Side-chain changes in a helical minibinder against a DUF937 protein

The starting design was a 64-residue minibinder of two helices, both resting against a largely helical DUF937 domain-containing protein from Xanthomonadaceae. All structures and binding changes here were predicted by computation, not observed in experiments.

Target sequence: MNSNLESLAQQLSTHGNAPVPPEARQQVEQIVQQAPPQALSAGLQDAFNSDQTPPFAQMVGQLFGHANEQQKSGILGALLGGLGGASHPVVQQAGIDPNAPARATPQQVEQIAQQAQQQNPGIVGQMSQFYAQHPTLVKSLGGMALAVMLGRMHGSTRH

Starting design: SDDDERKIRIAAYLYRILQRLIRREKKKIKDSDDKEDRELAYFARIMAHIIKRIIKEKIKKRNN

The predicted pose of the binder on its target:
């Protein structure tokens, strides 16, 4: 059973309309759990730069909205670090208290991420590395979401 | 080797399936009223890009 990708590919390949197997969620979770940091970082950067996903700043804001308090502190700290620190004028302009990052809204974080993108061309790569080194949020949200969407593609609960 | 060619074919097929999933869900995202469903699709696309990168890196290592 070393071929989780092979098994999933084989079942999805028959006529393109075959039901996703019930164990597909577990297979996706195993692949995600075993993903090395370099692949996480590269894949995140691909996603942030893709025209098939929302813009980078919106994605960071949405990830922030689903983050716990410790994750929110890390995300905001990484963004502000990319801007040169918590004294950057955008902090006051957005109304963010850098000592209380859990009070920031996804919209405030999106505004900061937009400013970071304008002023720091490396911010997408830096945030991709941040999420790769603190992967719980991306792995859990992304893994579950992908499994759900694979199940929805074929309506696997019917007949 | 035959085993290497088979693994490459499977990885290429998964790459195409994940790419199709991403493109299909883009249309669903535009049509959805439910914010939770839109965010679910966005997170799924992040993970699809990660898995595609893992597959691509495995193919690259075998070719070297």

The binder's first helix lay along target Leu5 to Ser13 and reached Met149 and Met153. Its second helix set Leu40, Met47 and Ile50 against mostly nonpolar surface and passed the target loop around Pro54. Binder Arg6, Asp37 and Arg53 formed salt bridges with target Glu6, Arg152 and Asp46, respectively.

The first step, Y13H with Y42K, ranked worse than the start. Binder Tyr13 had touched target Ser13, and Tyr42 had covered target Pro54, Met59 and Gln62. Losing aromatic surface may have mattered, but the variant could not be placed reliably, so its contacts were unknown.

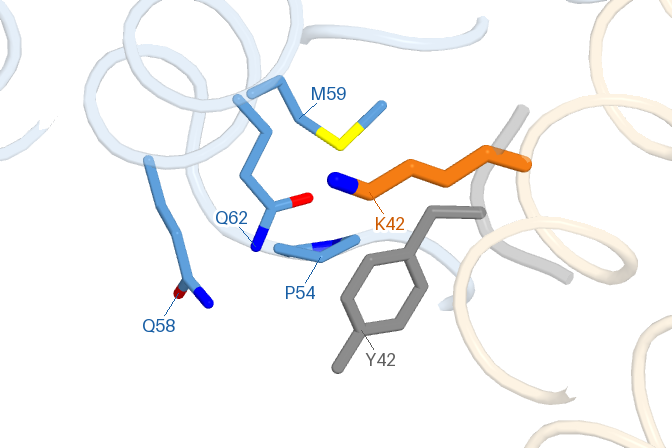
Y42K near target Pro54, Met59 and Gln62, with the variant laid onto the earlier pose, the old side chain gray, the new one orange and target residues blue. The close-ups each come from a single predicted structure, whose polar contacts are dashed; the text counts only contacts that most of the models share.

I17L and Y42R came next, and predicted binding was weaker. Binder Ile17 had rested on target Leu12; leucine has the same size but branches differently. Arginine put a flexible, charged chain in place of the ring at binder position 42. The pose was again uncertain, and neither mutation could be singled out.

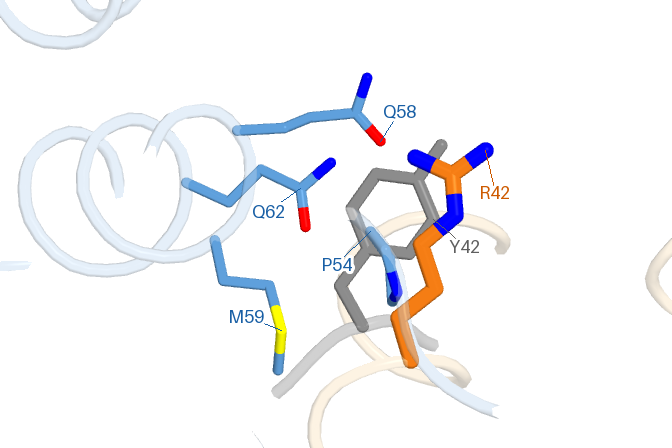
Y42R beside target Pro54, Gln58, Met59 and Gln62.

The pair M47N and I51V also scored below the start. Binder Met47 had reached target Val32, Val138, Gly142 and Leu146, while Ile51 only grazed the target. A short polar amide would plausibly suit that greasy patch poorly, though no dependable pose emerged to show it.

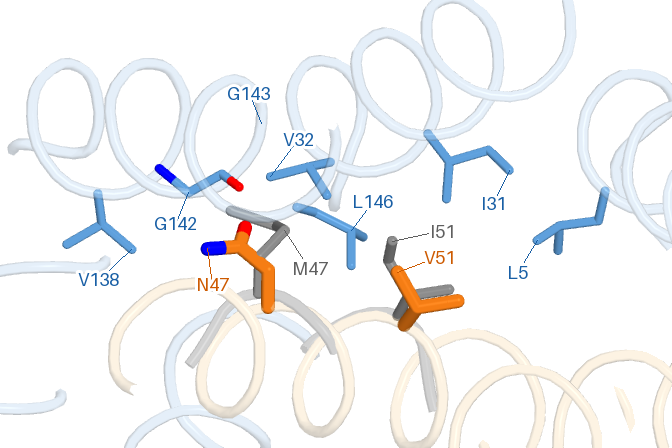
M47N and I51V near target Ile31, Val32, Val138, Gly142 and Leu146.

Combining Y42R with E57Y was expected to enhance affinity greatly. Binder Arg42 hydrogen-bonded to the backbone of target Thr53 and lay against Pro54. Binder Glu57 had lacked a steady partner, whereas Tyr57 covered target Pro36, Gln38 and Ala39, a surface suited to a flat ring. The pose shifted, bringing binder Leu14 onto target Gln27, Val28 and Ile31. Since Y42R had fared poorly beside I17L, its companion evidently mattered. This became the best design so far, and both mutations were kept.

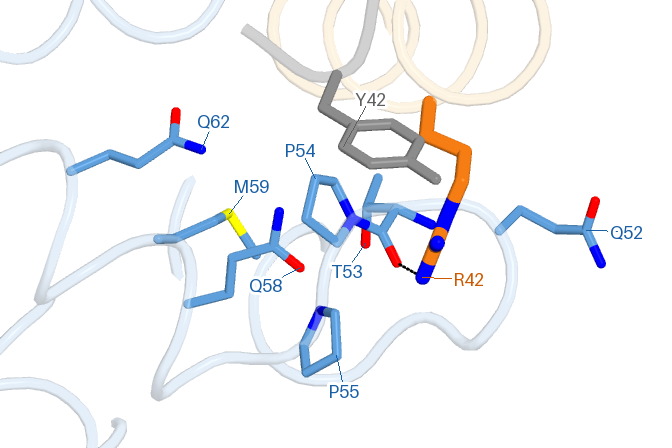
Y42R beside target Gln52, Thr53, Pro54 and Met59.

K28M with R53L ranked far worse than that design. Binder Lys28 had sat near the like charge of target Arg152, so a neutral replacement could have eased repulsion. Leucine, however, could not reproduce the salt bridge from binder Arg53 to target Asp46. That loss was a plausible cause, although the variant's placement was unresolved.

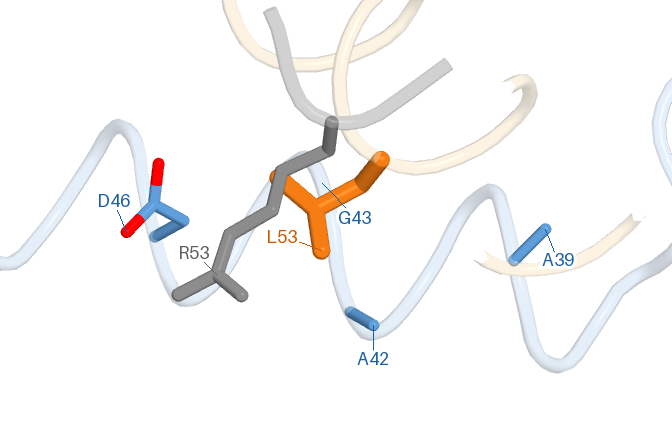
R53L beside target Ala39, Ala42, Gly43 and Asp46.

Predicted binding was weaker after I10K and L18F. Binder position 10 hardly met the target with either side chain. Binder Phe18 kept the leucine's partners, target Val28 and Leu146, but binder Leu21 lost target Leu150, and binder Leu40 lost target Ala145 and Met149. The larger ring may have propped neighboring side chains away from the surface.

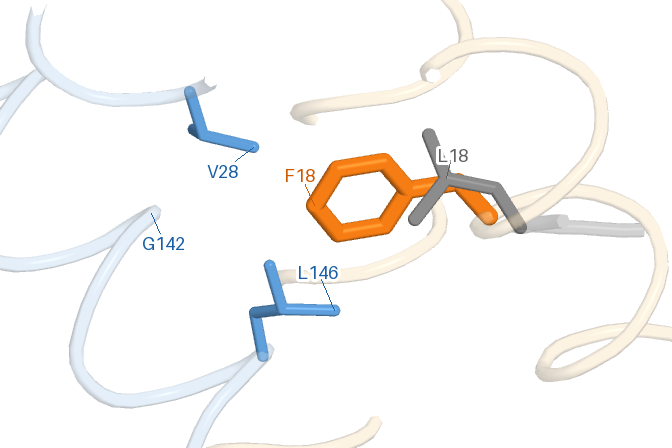
L18F among target Val28, Gly142 and Leu146.

The triple mutation Y13R, L21I and I46V was far inferior by the score. Binder Arg13 traded contact with target Leu8 for a salt bridge to Glu23. Binder Ile21 retained target Met149 but lost Leu150 and Met153, and the shorter binder Val46 no longer reached target Pro54 or Leu141. The new charge pair apparently could not offset the thinner packing.

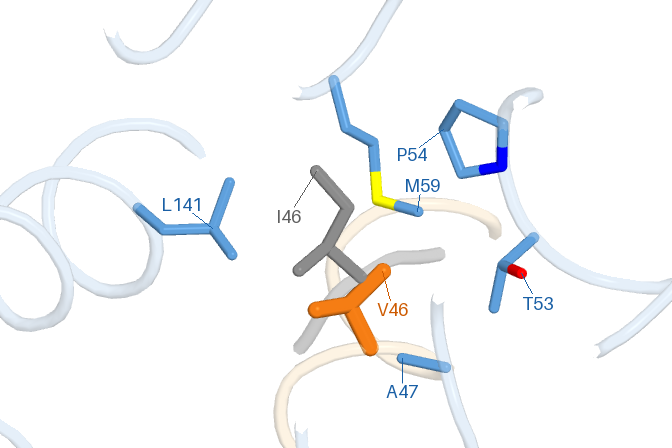
I46V among target Ala47, Thr53, Pro54, Met59 and Leu141.

I10D together with E25D was expected to reduce affinity sharply. Binder Asp10 put a carboxylate against nonpolar target Leu5. Binder Asp25, one methylene shorter than glutamate, still touched target Met149 but lost the salt bridge to Arg152. Binder Arg45 also lost its hydrogen bond to the backbone of target Gln52. Either mutation could have been costly.

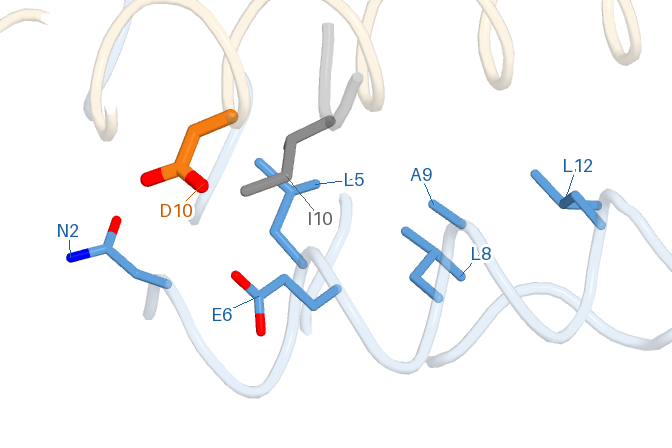
I10D near target Leu5, Glu6, Leu8 and Ala9.

A step introducing I10Q and R53H ranked better. Binder Gln10 had no lasting contact, where isoleucine had only brushed target Leu5. Binder His53 preserved the arginine's packing on target Ala39, Ala42 and Gly43 and replaced the salt bridge to Asp46 with a hydrogen bond, suggesting that a full charge was unnecessary. Binder Arg16 and Ile17 gained target Ala9 and Pro21, respectively. Both mutations entered the best design so far, their separate contributions unknown.

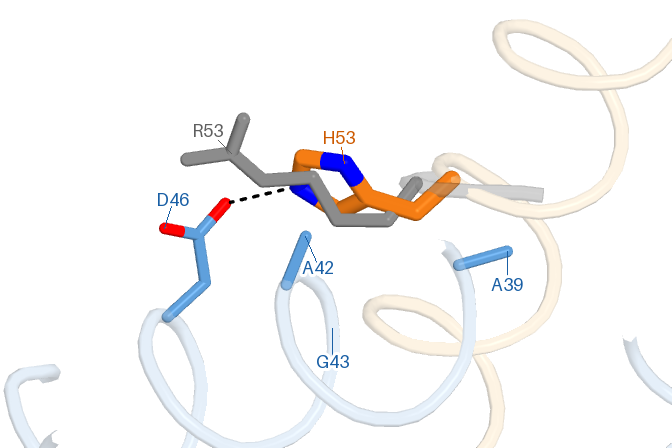
R53H beside target Ala39, Ala42, Gly43 and Asp46.

With L21Y and M47A, predicted binding was much weaker. Binder Leu21 had fitted against target Leu150 and Met153, and binder Met47 against target Val28 and Gly142. Tyrosine might have crowded one site and alanine left a gap at the other, but there was no trustworthy pose to confirm either idea.

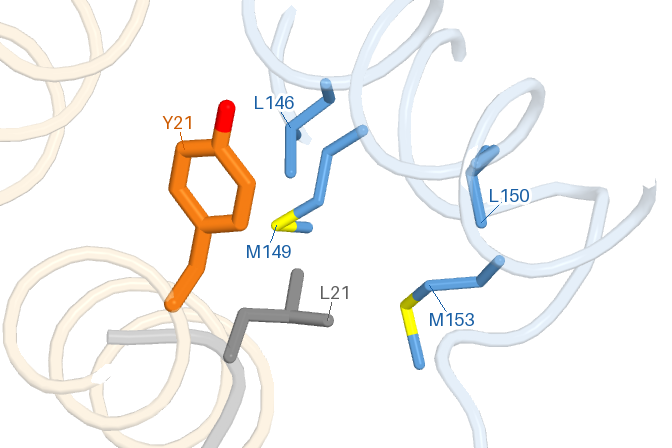
L21Y among target Leu146, Met149, Leu150 and Met153.

E39Q plus H49K left the ranking about the same and was not adopted. Binder position 39 only skimmed target Pro54 and Gln58, as acid or amide. Binder Lys49 kept the histidine's contacts with target Asp46 and Ala47, reached Ser50 and Thr53, and formed a salt bridge with Asp46. Small packing losses at binder Ile17 and His53 may have cancelled any benefit.

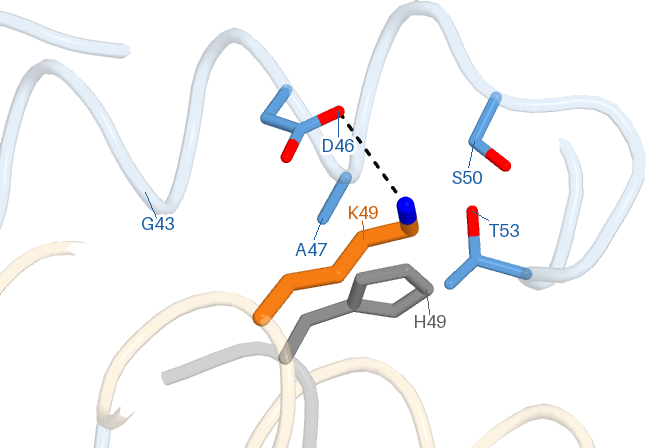
H49K beside target Asp46, Ala47, Ser50 and Thr53.

The variant carrying L14I and I55M scored far below the best design so far. Binder Ile14 met the same target residues as leucine, Gln27, Val28 and Ile31, while binder Met55 gave up a faint contact with target Leu5. Binder Arg16, Ile17 and Leu18 lost some packing. Isoleucine's branching near the backbone may have disturbed that helix, but the contacts did not explain so large a drop.

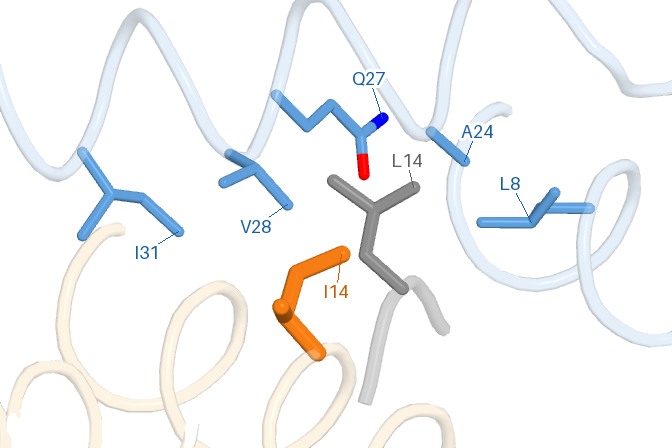
L14I among target Ala24, Gln27, Val28 and Ile31.

K28L, E39Q and K58Y together gave stronger predicted binding. Binder Leu28 removed a positive charge near target Arg152 without making a steady contact, and binder Gln39 remained peripheral. Binder Tyr58, unlike the lysine before it, lay on target Pro36, although binder Tyr57 lost target Ala39. Aromatic rings pack well on proline, so this contact or the charge removal could have helped. All three mutations were carried forward.

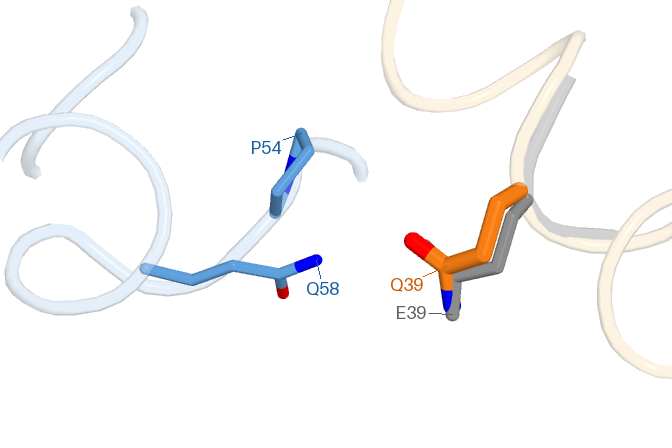
E39Q near target Pro54 and Gln58.

A12L, R24M and H49K ranked worse than the new best design so far. Binder Ala12 had nestled against target Ala9 and Leu12, contacts that the larger leucine lost as the pose shifted. Binder Met24 still touched target Met153, and binder Lys49 paired with target Asp46 and hydrogen-bonded to Gln52. Binder Ile8, Gln10 and Tyr13 also lost contacts, suggesting too little room for leucine at position 12.

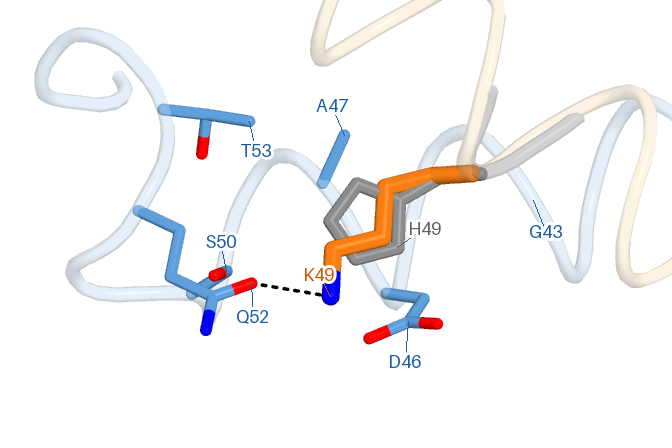
H49K beside target Asp46, Ala47 and Gln52.

Pairing L18F with R24Q was expected to reduce affinity substantially. Binder Phe18 again met target Val28 and Leu146, while binder Gln24 had only a tenuous hold on target Met153. Binder Gln10, Ala12 and Tyr13 lost contacts. As before, the ring kept its own partners while packing loosened elsewhere, consistent with excess bulk.

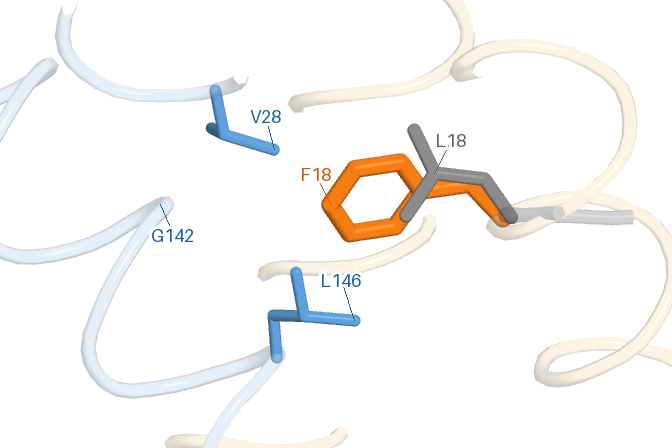
L18F among target Val28, Gly142 and Leu146.

Predicted binding was essentially unchanged by R24Q, K30A and H49K, which were set aside. Binder Gln24 packed against target Met153 as arginine had, binder position 30 stayed clear of the target, and binder Lys49 again formed its salt bridge with target Asp46. Because R24Q was tolerated here, L18F was the likelier cause of the preceding drop.

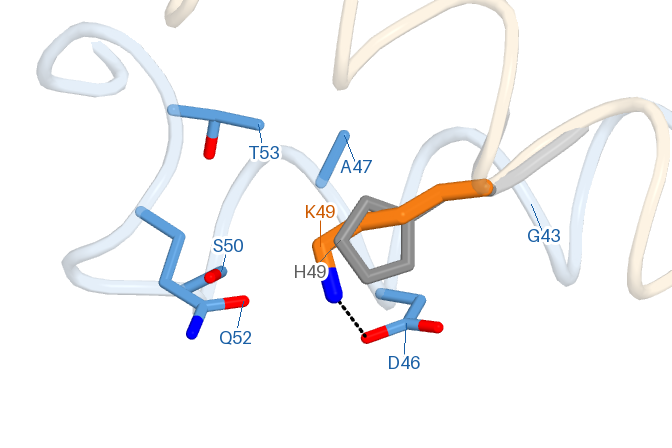
H49K beside target Gly43, Asp46, Ala47, Ser50 and Thr53.

F43M with R45V ranked far worse. Binder Phe43 had covered target Pro54 and Gln62, whereas methionine met Leu141 instead. Binder Val45 touched target Thr53, but its side chain could not replace the arginine's hydrogen bond to the Gln52 backbone. The pose shifted, perhaps because the grip on this loop had loosened.

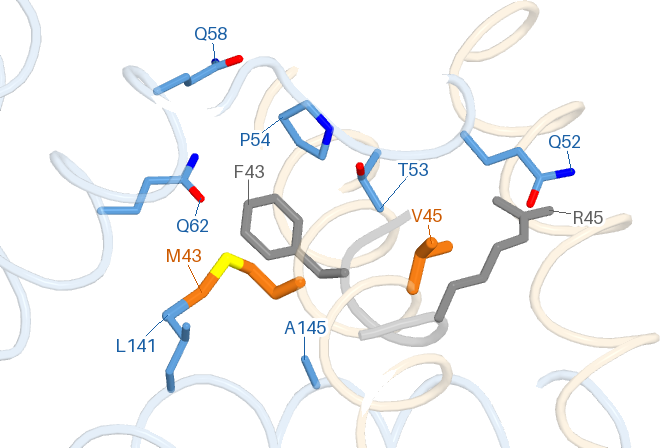
F43M and R45V near target Gln52, Thr53, Pro54, Gln62 and Leu141.

R42N, H53W and Y58F scored about level with the best design so far and were not retained. Binder Asn42 gave up hydrogen bonds to the backbone of target Asp51 and Thr53 but made one to Gln62. Binder Trp53 kept the hydrogen bond to target Asp46, and binder Phe58 stayed on target Pro36, suggesting that the tyrosine hydroxyl was dispensable. The pose shifted, with gains and losses apparently balancing.

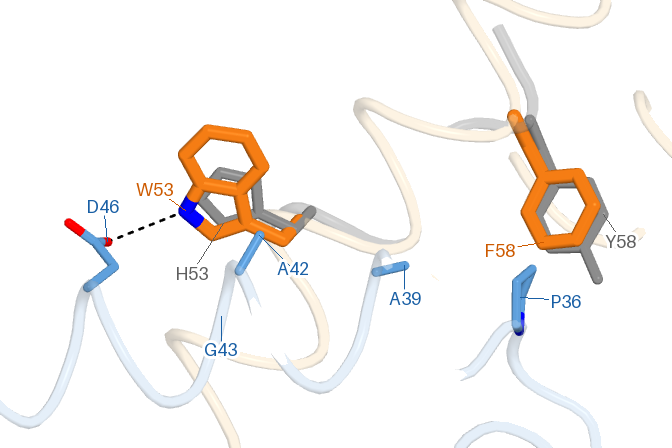
H53W and Y58F near target Pro36, Ala42, Gly43 and Asp46.

The best design overall carried I10Q, K28L, E39Q, Y42R, R53H, E57Y and K58Y. It ranked far better than the start, and its interface was predicted with confidence.

Final design: SDDDERKIRQAAYLYRILQRLIRREKKLIKDSDDKEDRQLARFARIMAHIIKHIIKYYIKKRNN

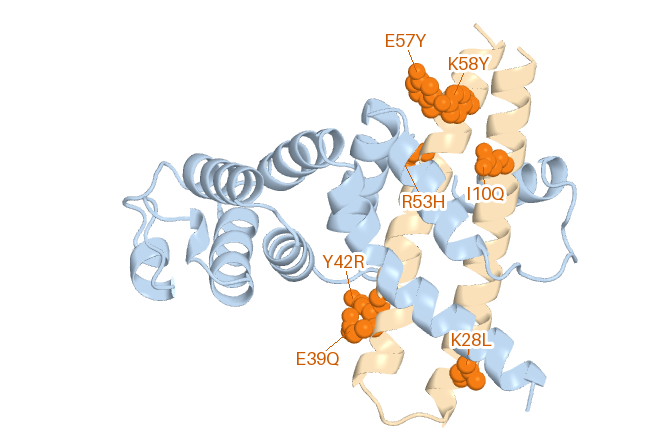
The whole final complex, with the target pale blue, the binder pale orange and side chains that differ from the start as orange spheres.

The predictions favored a closely fitted nonpolar core, though mutations always came in groups and single-position lessons remain inferences. That meant binder Leu14, Leu18 and Met47 around target Val28, binder Leu21 against target Leu150 and Met153, and binder Phe43 and Ile46 at target Pro54. Around the core, they favored aromatic rings at binder positions 57 and 58 over target Pro36, and a hydrogen-bond donor at binder position 53 for target Asp46. Binder Glu25 had the reach for target Arg152, and binder Arg42 and Arg45 held the backbone of the target loop, with asparagine a tolerated alternative at 42 in one combination.

The changes to avoid, by these predictions, were extra bulk at binder positions 12, 18 and 21, altered branching at 14 and 21, shorter side chains at 25, 45, 46 and 47, and charge at 10. Added salt bridges brought no evident gain, and the higher-ranking designs added contacts at the rim while keeping the core side chains intact.